The starting design is a 92-residue helical minibinder that lays its first two helices against ASTRA-associated protein 1 from Ustilaginales, or possibly one domain of it. All structures and binding outcomes here are computed, not measured.

Target: MKPFWVLRHHASASVRCLHYDHGMLAVGDEQGQVSLVDLKTLRPRFSWKAHTDGLLTVIVLSSSRVLTHGRDNNLHVWTLPDLSDVDGTQDGQQAEPAPSLVKTIGVNALNFASCSYRDGLIAVPNALDAAYIDILDLDSGIRTHEAISRPDIVRSSGQRLPIAMSLHLLQQSVLAGYEDGWVRRWSLDGQLLWESRCHSESVMSTAICSTFGVSVGADDRIAKFDIKTGKTTIKETTAAGKATVAIAPNGQTCCVGGWDGSIRVYACEDLREIGRLEYHRNTVDALQFCPPVSLEGHSTDSDSDDSSNGHTGPPNRTRQTPSRLTLAAGGRDGKISLWNFY

Starting binder: GLEKYEIAQKYIEDLYQKFLKTDIDSPLLPGRAEMVEEASNQFLNSVKRDIEETDDEELKEKLRKIYDDFLEKFKPEEEVLKEALEEHQRRQ

Folding the sequences together gives this model.
């Protein structure tokens, strides 16, 4: 199977994070550059330097706002210019409108985990110790909960507490994957709801859907855990190291990006490998499913066209009929591959 | 304070020890080497940023010592990482 398109506008910079919402694919790279790609046209609408160090997280908050999270210890919120002013004028001679920085929030200087956004709240590693989790209100910048994961957890041997490697903010809880291979779910008041030892090594990435999650670690395991109870199924593999995981919106398949550049496809029911997507020459650090945009009342009618093989031109109109699920994969080769998922 | 740097140094040391235990032919080796390099560079960049942003000369001197000590330790490790990555690639 081959990608139907490959985006190359990040040149040689490793692609580190992806996020899709409101018809836009946000891309963040290791050099602090962010782009927003319109999947109808397959062209970047915006590209700008958002951070002075590599991206950890990018989130499309709305049709007009983007959150960026960089290794330079900043969370930024940007507003996007009105595109109707840009596309009609042509002149383009004057400065292209660029996203405007409207907010900056300082975060832990040694931030390894991507942040997680839900309903105006952000889960981030704690400001002082990345073993703990803070929840902050995006609009005020105020931390509404601090040091989640019970700051009084005692390690009798003086052993260092494991740091959080992945975060998912839920409605009344936070789920975190940890350096010690455990996945833990905490109430926002700091009570441990459940924990499960999914891996013998560090968790590398977690993905969730409404009822379960999937984790990959720096070991030969893939794990599926029930979000409510923590009941876990583990499957051991001999596959190459795993960098990232994403679950398809229907919850039936998930994809794992490998350090070898392979994308392995698994059935979520029993974690069996059901396919592989081969394109990238180096680690796939980012995977993002891009559901089709609703066509109800607001879309142009277009029949799906599957014959776009081999064309390098901009087949604009064939990309305005999103009846198919797209998978986007970002690699350390600086490329973003796009795949049809049915 | 400086507590966050002590925590990060211990984490980076653990990453390096894990890398050292990784078989040269393992498909996990490139990623583990990159984790050490990325965390180490992020550490150095973060300390450097704090040095530039503080006006407290006593704190600056403590941060400069943290930076210099870490850099002295990391330089030989960086060479080990590079040599291992080159050897791994050659065996592929």
């Amino acid at each position: 199977m081959k990608p139907f398109w490959v985006l190359r506008h990040h040149a040689s910079a490793s692609v580190r994070c992806l996020h899709y919402d409101h018809g836009m694919l946000a891309v963040g790279d290791e050099q602090g550059q962010v782009s927003l790609v319109d999947l109808k046209t397959l062209r970047p609408r915006f590209s700008w330097k958002a951070h002075t160090d590599g991206l950890l997280t990018v989130i499309v908050l709305s049709s007009s706002r983007v959150l960026t999270h960089g290794r330079d210890n900043n969370l930024h919120v940007w507003t996007l210019p009105d595109l109707s002013d840009v596309d009609g004028t042509q002149d383009g001679q004057q400065a292209e409108p660029a996203p405007s920085l409207v907010k900056t929030i300082g975060v832990n200087a040694l931030n390894f985990a991507s942040c997680s956004y839900r309903d105006g709240l952000i889960a981030v590693p704690n400001a002082l110790d990345a073993a703990y989790i803070d929840i902050l209100d995006l609009d005020s910048g105020i931390r509404t909960h601090e040091a989640i994961s019970r700051p009084d957890i005692v390690r009798s041997s003086g052993q260092r507490l494991p740091i959080a490697m992945s975060l998912h903010l839920l409605q009344q809880s936070v789920l975190a994957g940890y350096e010690d291979g455990w996945v833990r779910r905490w109430s926002l008041d700091g009570q441990l709801l459940w924990e499960s030892r999914c891996h013998s090594e560090s968790v590398m990435s977690t993905a969730i859907c409404s009822t379960f999650g999937v984790s990959v670690g720096a070991d030969d395991r893939i794990a599926k855990f029930d979000i409510k109870t923590g009941k876990t199924t583990i499957k051991e593999t001999t596959a190459a190291g795993k960098a990232t995981v994403a679950i398809a919106p229907n919850g039936q398949t998930c994809c794992v990006g490998g350090w070898d550049g392979s994308i392995r496809v698994y059935a979520c029911e029993d974690l069996r490998e059901i396919g592989r997507l081969e394109y990238h020459r180096n680690t796939v650090d980012a995977l993002q499913f891009c559901p089709p945009v609703s066509l109800e009342g607001h879309s142009t009618d277009s029949d799906s066209d599957d014959s776009s093989n081999g064309h390098t031109g901009p087949p604009n109109r064939t990309r305005q009929t999103p009846s198919r699920l797209t998978l986007a994969a970002g690699g350390r080769d600086g490329k973003i591959s796009l795949w049809n998922f049915y | 304070g400086l507590e966050k740097y002590e925590i990060a140094q211990k984490y980076i040391e653990d990453l390096y020890q894990k890398f050292l235990k990784t078989d040269i032919d393992s498909p996990l080796l490139p990623g583990r080497a990159e984790m050490v390099e990325e965390a180490s560079n992020q550490f150095l960049n973060s300390v450097k940023r704090d040095i530039e942003e503080t006006d407290d000369e006593e704190l600056k001197e403590k941060l400069r010592k943290i930076y210099d000590d870490f850099l002295e330790k990391f330089k030989p490790e960086e060479e080990v990482l590079k040599e291992a990555l080159e050897e791994h690639q050659r065996r592929q």

On binder helix 1, Y11 rests against target F112, R160, I163 and E179, and D14 pairs with target R160. Helix 2 runs from target W259 past F112 to D72. Each mutant is compared with the parent, the best design so far.

Binder P27, in a loop, touches target A240. Is P27→S worth synthesizing for tighter binding?

Result: Probably not; predicted binding looks unchanged. Serine also touches target A240, so the proline ring seems dispensable. The parent stays.

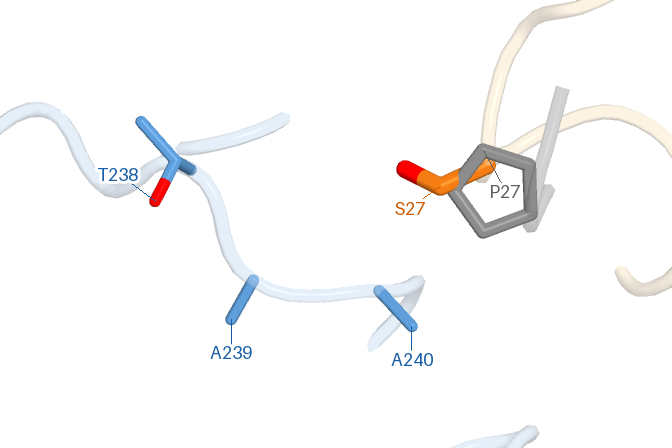
P27→S near target A240, with the old side chain gray, the new one orange and target residues blue. Only one of the repeated predictions is pictured each time, with dashes for its possible hydrogen bonds; only those that persist from model to model count as bonds in the text.

Binder K4 grazes target L110 and L128, R32 meets target W259 and the A218 backbone, and Q42 hydrogen-bonds to the target backbone at A109 and N111. Which binds more tightly, K4→T + R32→N + Q42→L or the parent?

Result: The parent, by prediction. T4 bonds to the backbone of target L128 and L42 lies against target R71, L110 and F112, but N32 hardly reaches. Losing the hydrogen bonds from 32 and 42 may outweigh the gains.

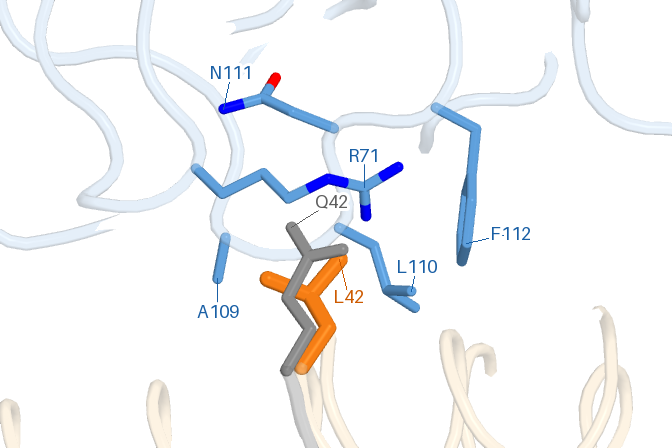
Q42→L beside target R71, A109, L110, N111 and F112.

Binder Y5 touches target L110, L28 touches target A240 and W259, and E38 pairs with target R16 and R332. If we make Y5→H + L28→E + E38→M, do we lose affinity?

Result: Yes, predicted affinity falls. The binder shifts, H5 loses contact, and M38 trades salt bridges for packing against target R71 and F112. E28 sits near target E201, so charge repulsion may contribute.

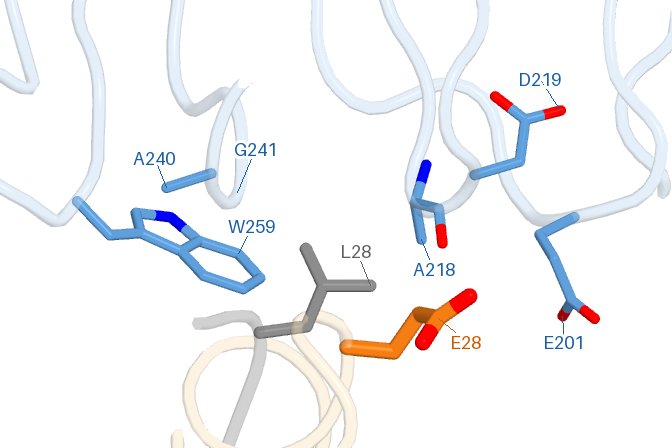
L28→E near target E201, A218, A240 and W259.

Binder G31, in helix 2, scarcely reaches target W259. Is G31→F a help, a hindrance, or neither?

Result: A large predicted help, and this mutant becomes the parent. The pose adjusts, with the ring settling against target S202, M204, A218 and W259. It probably buries a largely nonpolar patch that glycine leaves uncovered.

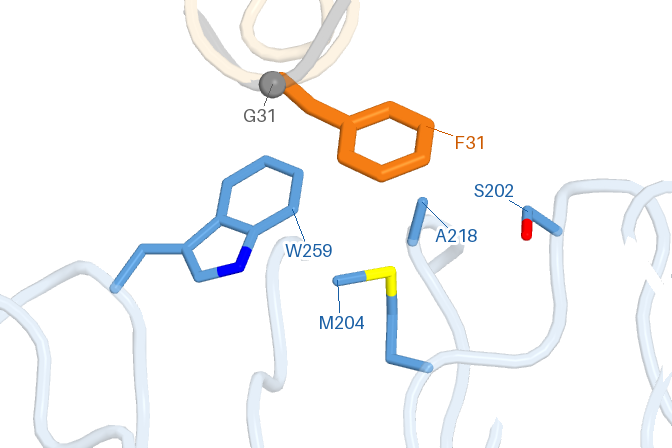
G31→F among target S202, M204, A218 and W259, with the old binder laid onto the new pose.

Binder I7 now contacts target L128 and D129, I12 contacts target L110, and N45 hydrogen-bonds to target D53. With I7→A + I12→L + N45→F, does binding drop?

Result: Yes, modelled binding drops. A7 and L12 largely let go, while F45 leans on target D72 without the hydrogen bond. Thinner packing or the lost bond could be responsible.

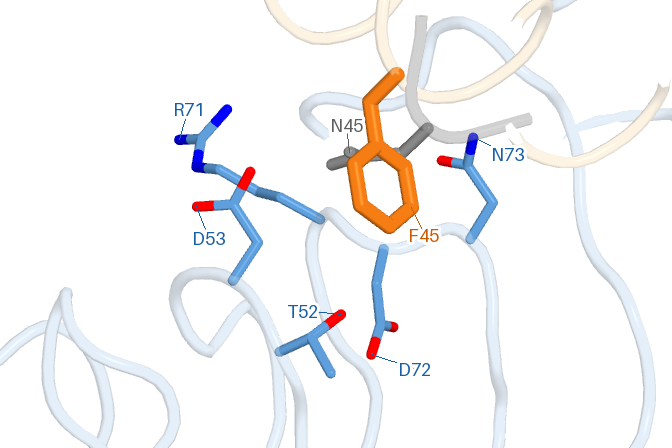
N45→F near target D53, D72 and N73.

Binder A8 sits against target L110 and L28 against target E201 and A218, while N41 has no lasting contact. Does A8→L + L28→T + N41→Q give better affinity than the parent?

Result: No, poorer predicted affinity. L8 still meets target L110, T28 nearly loses touch, and Q41 stays free. Binder K4, I7 and I12 each lose a contact, suggesting that bulk at 8 props helix 1 away.

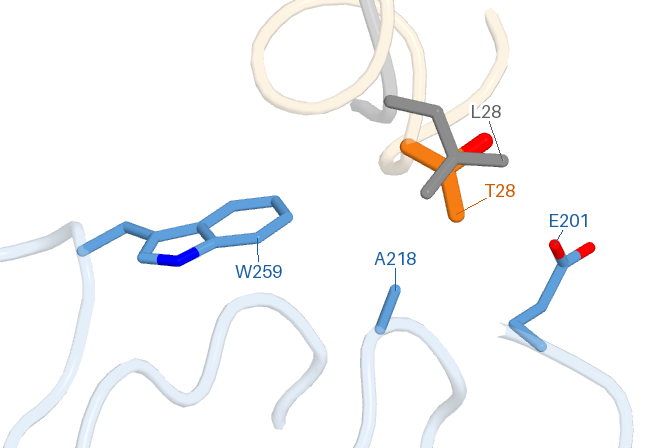
L28→T beside target E201, A218 and W259.

Binder L15, in helix 1, only brushes target E179. Is L15→F worth making for tighter binding?

Result: Yes, likely; predicted binding improves, and this becomes the parent. F15 reaches target F112, plausibly because the larger ring spans a gap that leucine cannot.

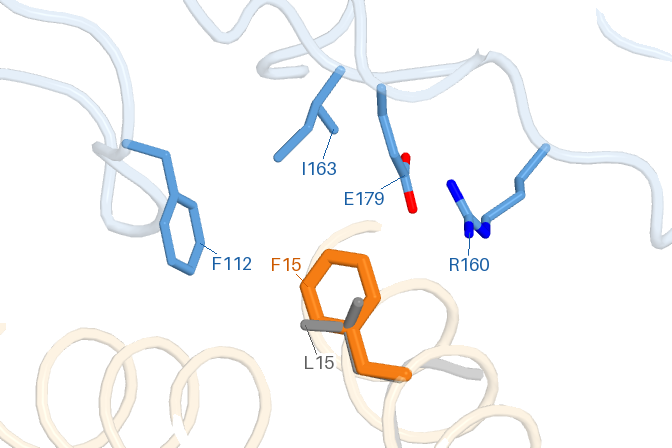
L15→F near target F112, R160, I163 and E179.

Binder Y11 nestles among target L110, D129, R160 and I163, hydrogen-bonding to D129 and the L161 backbone. Which binds more tightly, Y11→Q or the parent?

Result: Neither; they are predicted to be equivalent, and the parent stays. Glutamine keeps the bond to target D129 and contact with L110 and R160, so a ring appears optional.

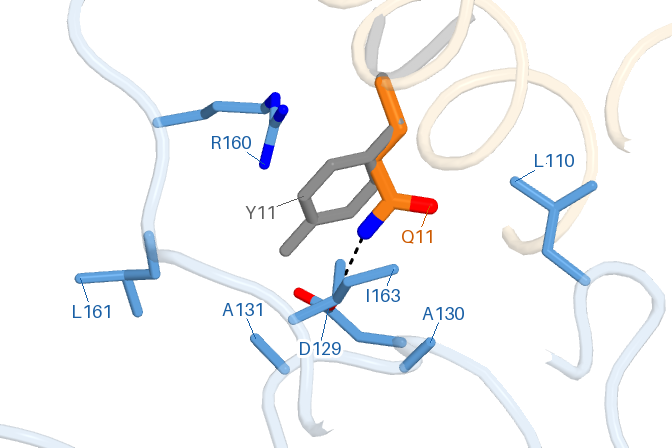
Y11→Q among target L110, D129, R160, L161 and I163.

Binder Y11 still holds those contacts, whereas K21 and E77 make no steady ones. If we make Y11→H + K21→E + E77→R, do we lose affinity?

Result: No, we gain predicted affinity, and all three changes carry forward. H11 hydrogen-bonds to target D129 and R160, and binder F15 now rests on target I163 and E179. The compact polar ring may fit better, but its effect cannot be separated from the two charge reversals.

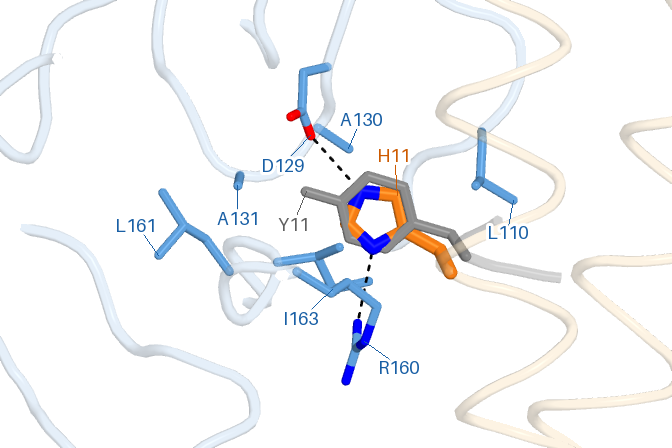
Y11→H among target L110, D129, R160 and I163.

Binder I7 touches target L128 and D129, L28 touches target E201 and A218, and E38 now pairs with target R71 beside F112. Does I7→V + L28→A + E38→D help, hinder, or neither?

Result: Neither, in the prediction, so the parent stays. V7 retains target D129, A28 retains target E201, and D38 keeps the salt bridge, which apparently suffices.

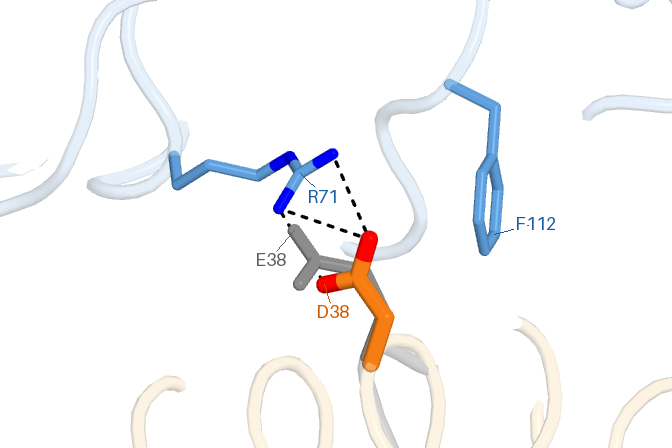
E38→D beside target R71 and F112.

Binder K18 forms a salt bridge with target E179 but lies near the target's positive R160. With K18→M, does binding drop?

Result: No, computed binding holds steady, and the parent is kept. Methionine hardly contacts either residue; removing an attraction and a repulsion together may cancel out.

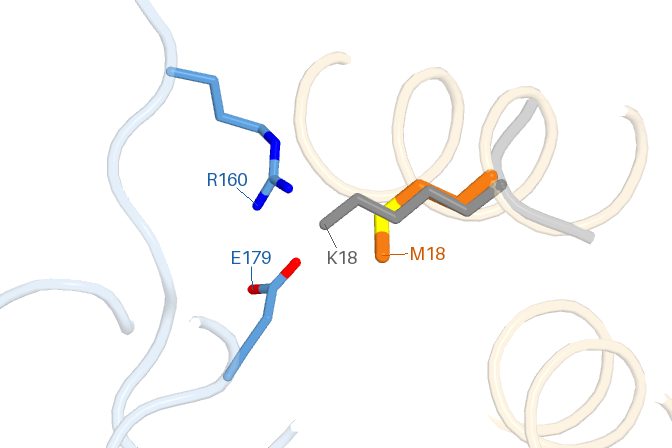
K18→M near target R160 and E179.

Binder E3 skims target L128, E38 pairs with target R71, and Q42 meets target R71, L110 and the N111 backbone. Does E3→D + E38→Q + Q42→H improve on the parent's affinity?

Result: No, predicted affinity is about equal, and the parent stays. D3 is out of contact, Q38 hydrogen-bonds to target R71, and H42 bonds to target N73 and the R71 and A109 backbone. One polar network seems to replace another.

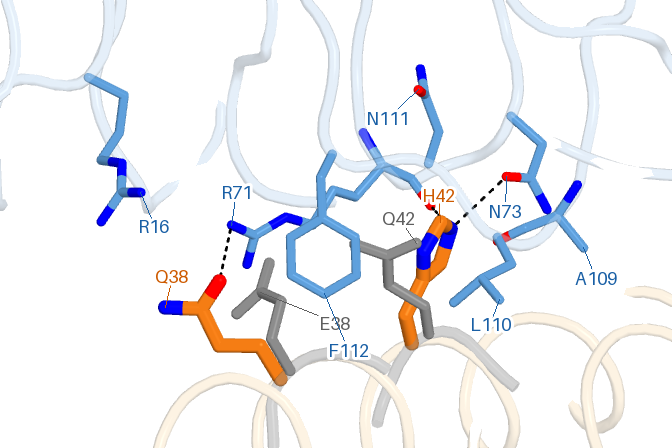
Q42→H + E38→Q near target R71, N73, A109, N111 and F112.

Binder A8 touches target L110, F15 covers target I163 and E179, and R49 bonds to the backbone of target D72. Is A8→Y + F15→N + R49→Y worth synthesizing?

Result: No, it is predicted to bind worse. Y8 and Y49 still touch target L110 and D72 respectively, but N15 gives up its packing and H11 loses its bond to target D129. The missing ring at 15 and crowding at 8 are both plausible causes.

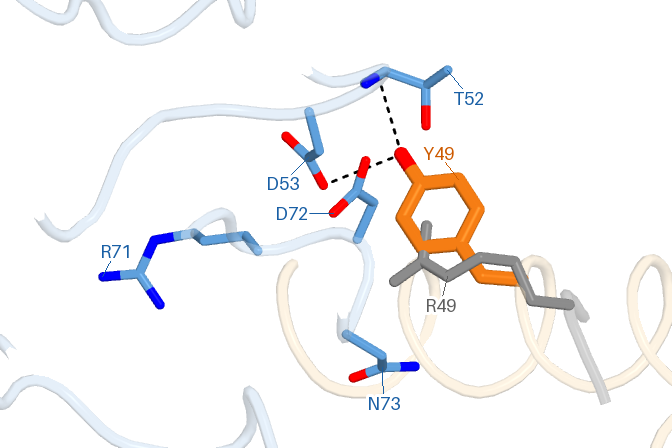
R49→Y near target D53, D72 and N73.

Binder E38 lies against target F112 and forms a salt bridge with target R71. Which binds more tightly, E38→I or the parent?

Result: Neither; modelled binding is similar, so E38 remains. Isoleucine keeps only the contact with target F112, suggesting that the salt bridge adds little overall.

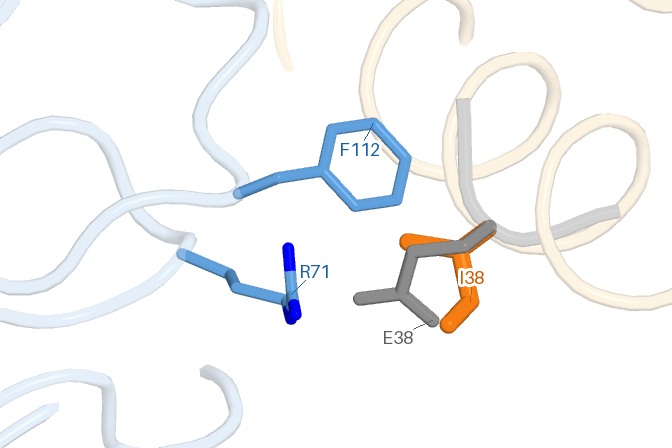
E38→I beside target R71 and F112.

Binder R49, late in helix 2, lies along target D72 and bonds to its backbone. If we make R49→S, do we lose affinity?

Result: No, predicted affinity is kept, and so is the parent. S49 loses contact while binder S46 picks up target A109, so the arginine seems unnecessary.

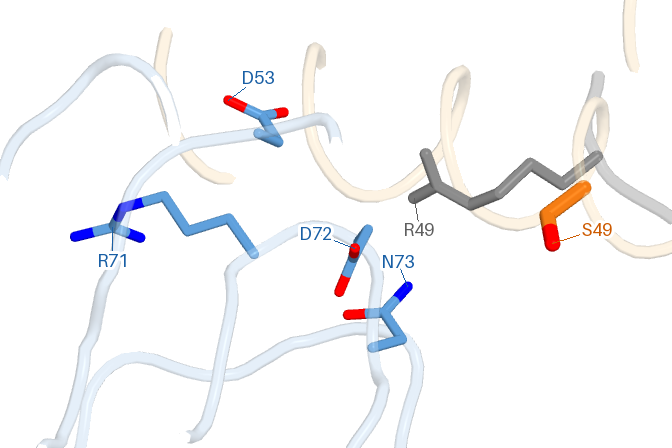
R49→S near target D53, R71, D72 and N73.

The best design carries G31→F + L15→F + Y11→H + K21→E + E77→R and is predicted to bind far better than the start.

Final binder: GLEKYEIAQKHIEDFYQKFLETDIDSPLLPFRAEMVEEASNQFLNSVKRDIEETDDEELKEKLRKIYDDFLEKFKPREEVLKEALEEHQRRQ

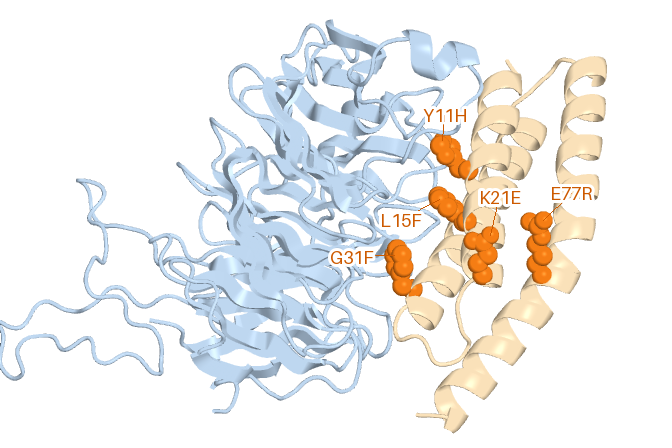
The final complex, with the target pale blue, the binder pale orange and side chains that differ from the start as orange spheres.

Above all, the predictions favor a large aromatic side chain at binder position 31, against target M204, A218 and W259. They favor another at 15, near target F112, I163 and E179. Position 11 suits a side chain that hydrogen-bonds to target D129 while lying against L110 and R160, with histidine in the best combination. Position 42 appears to suit a polar group that reaches the target backbone. Binder positions 18, 27, 38 and 49 each tolerate a lone substitution.

What to avoid is less certain, since it rests on combined changes. The predictions lean against bulk at binder position 8, an acid at 28 near target E201, reduced packing at 7 and 12, and giving up the polar contacts at 32, 42 and 45.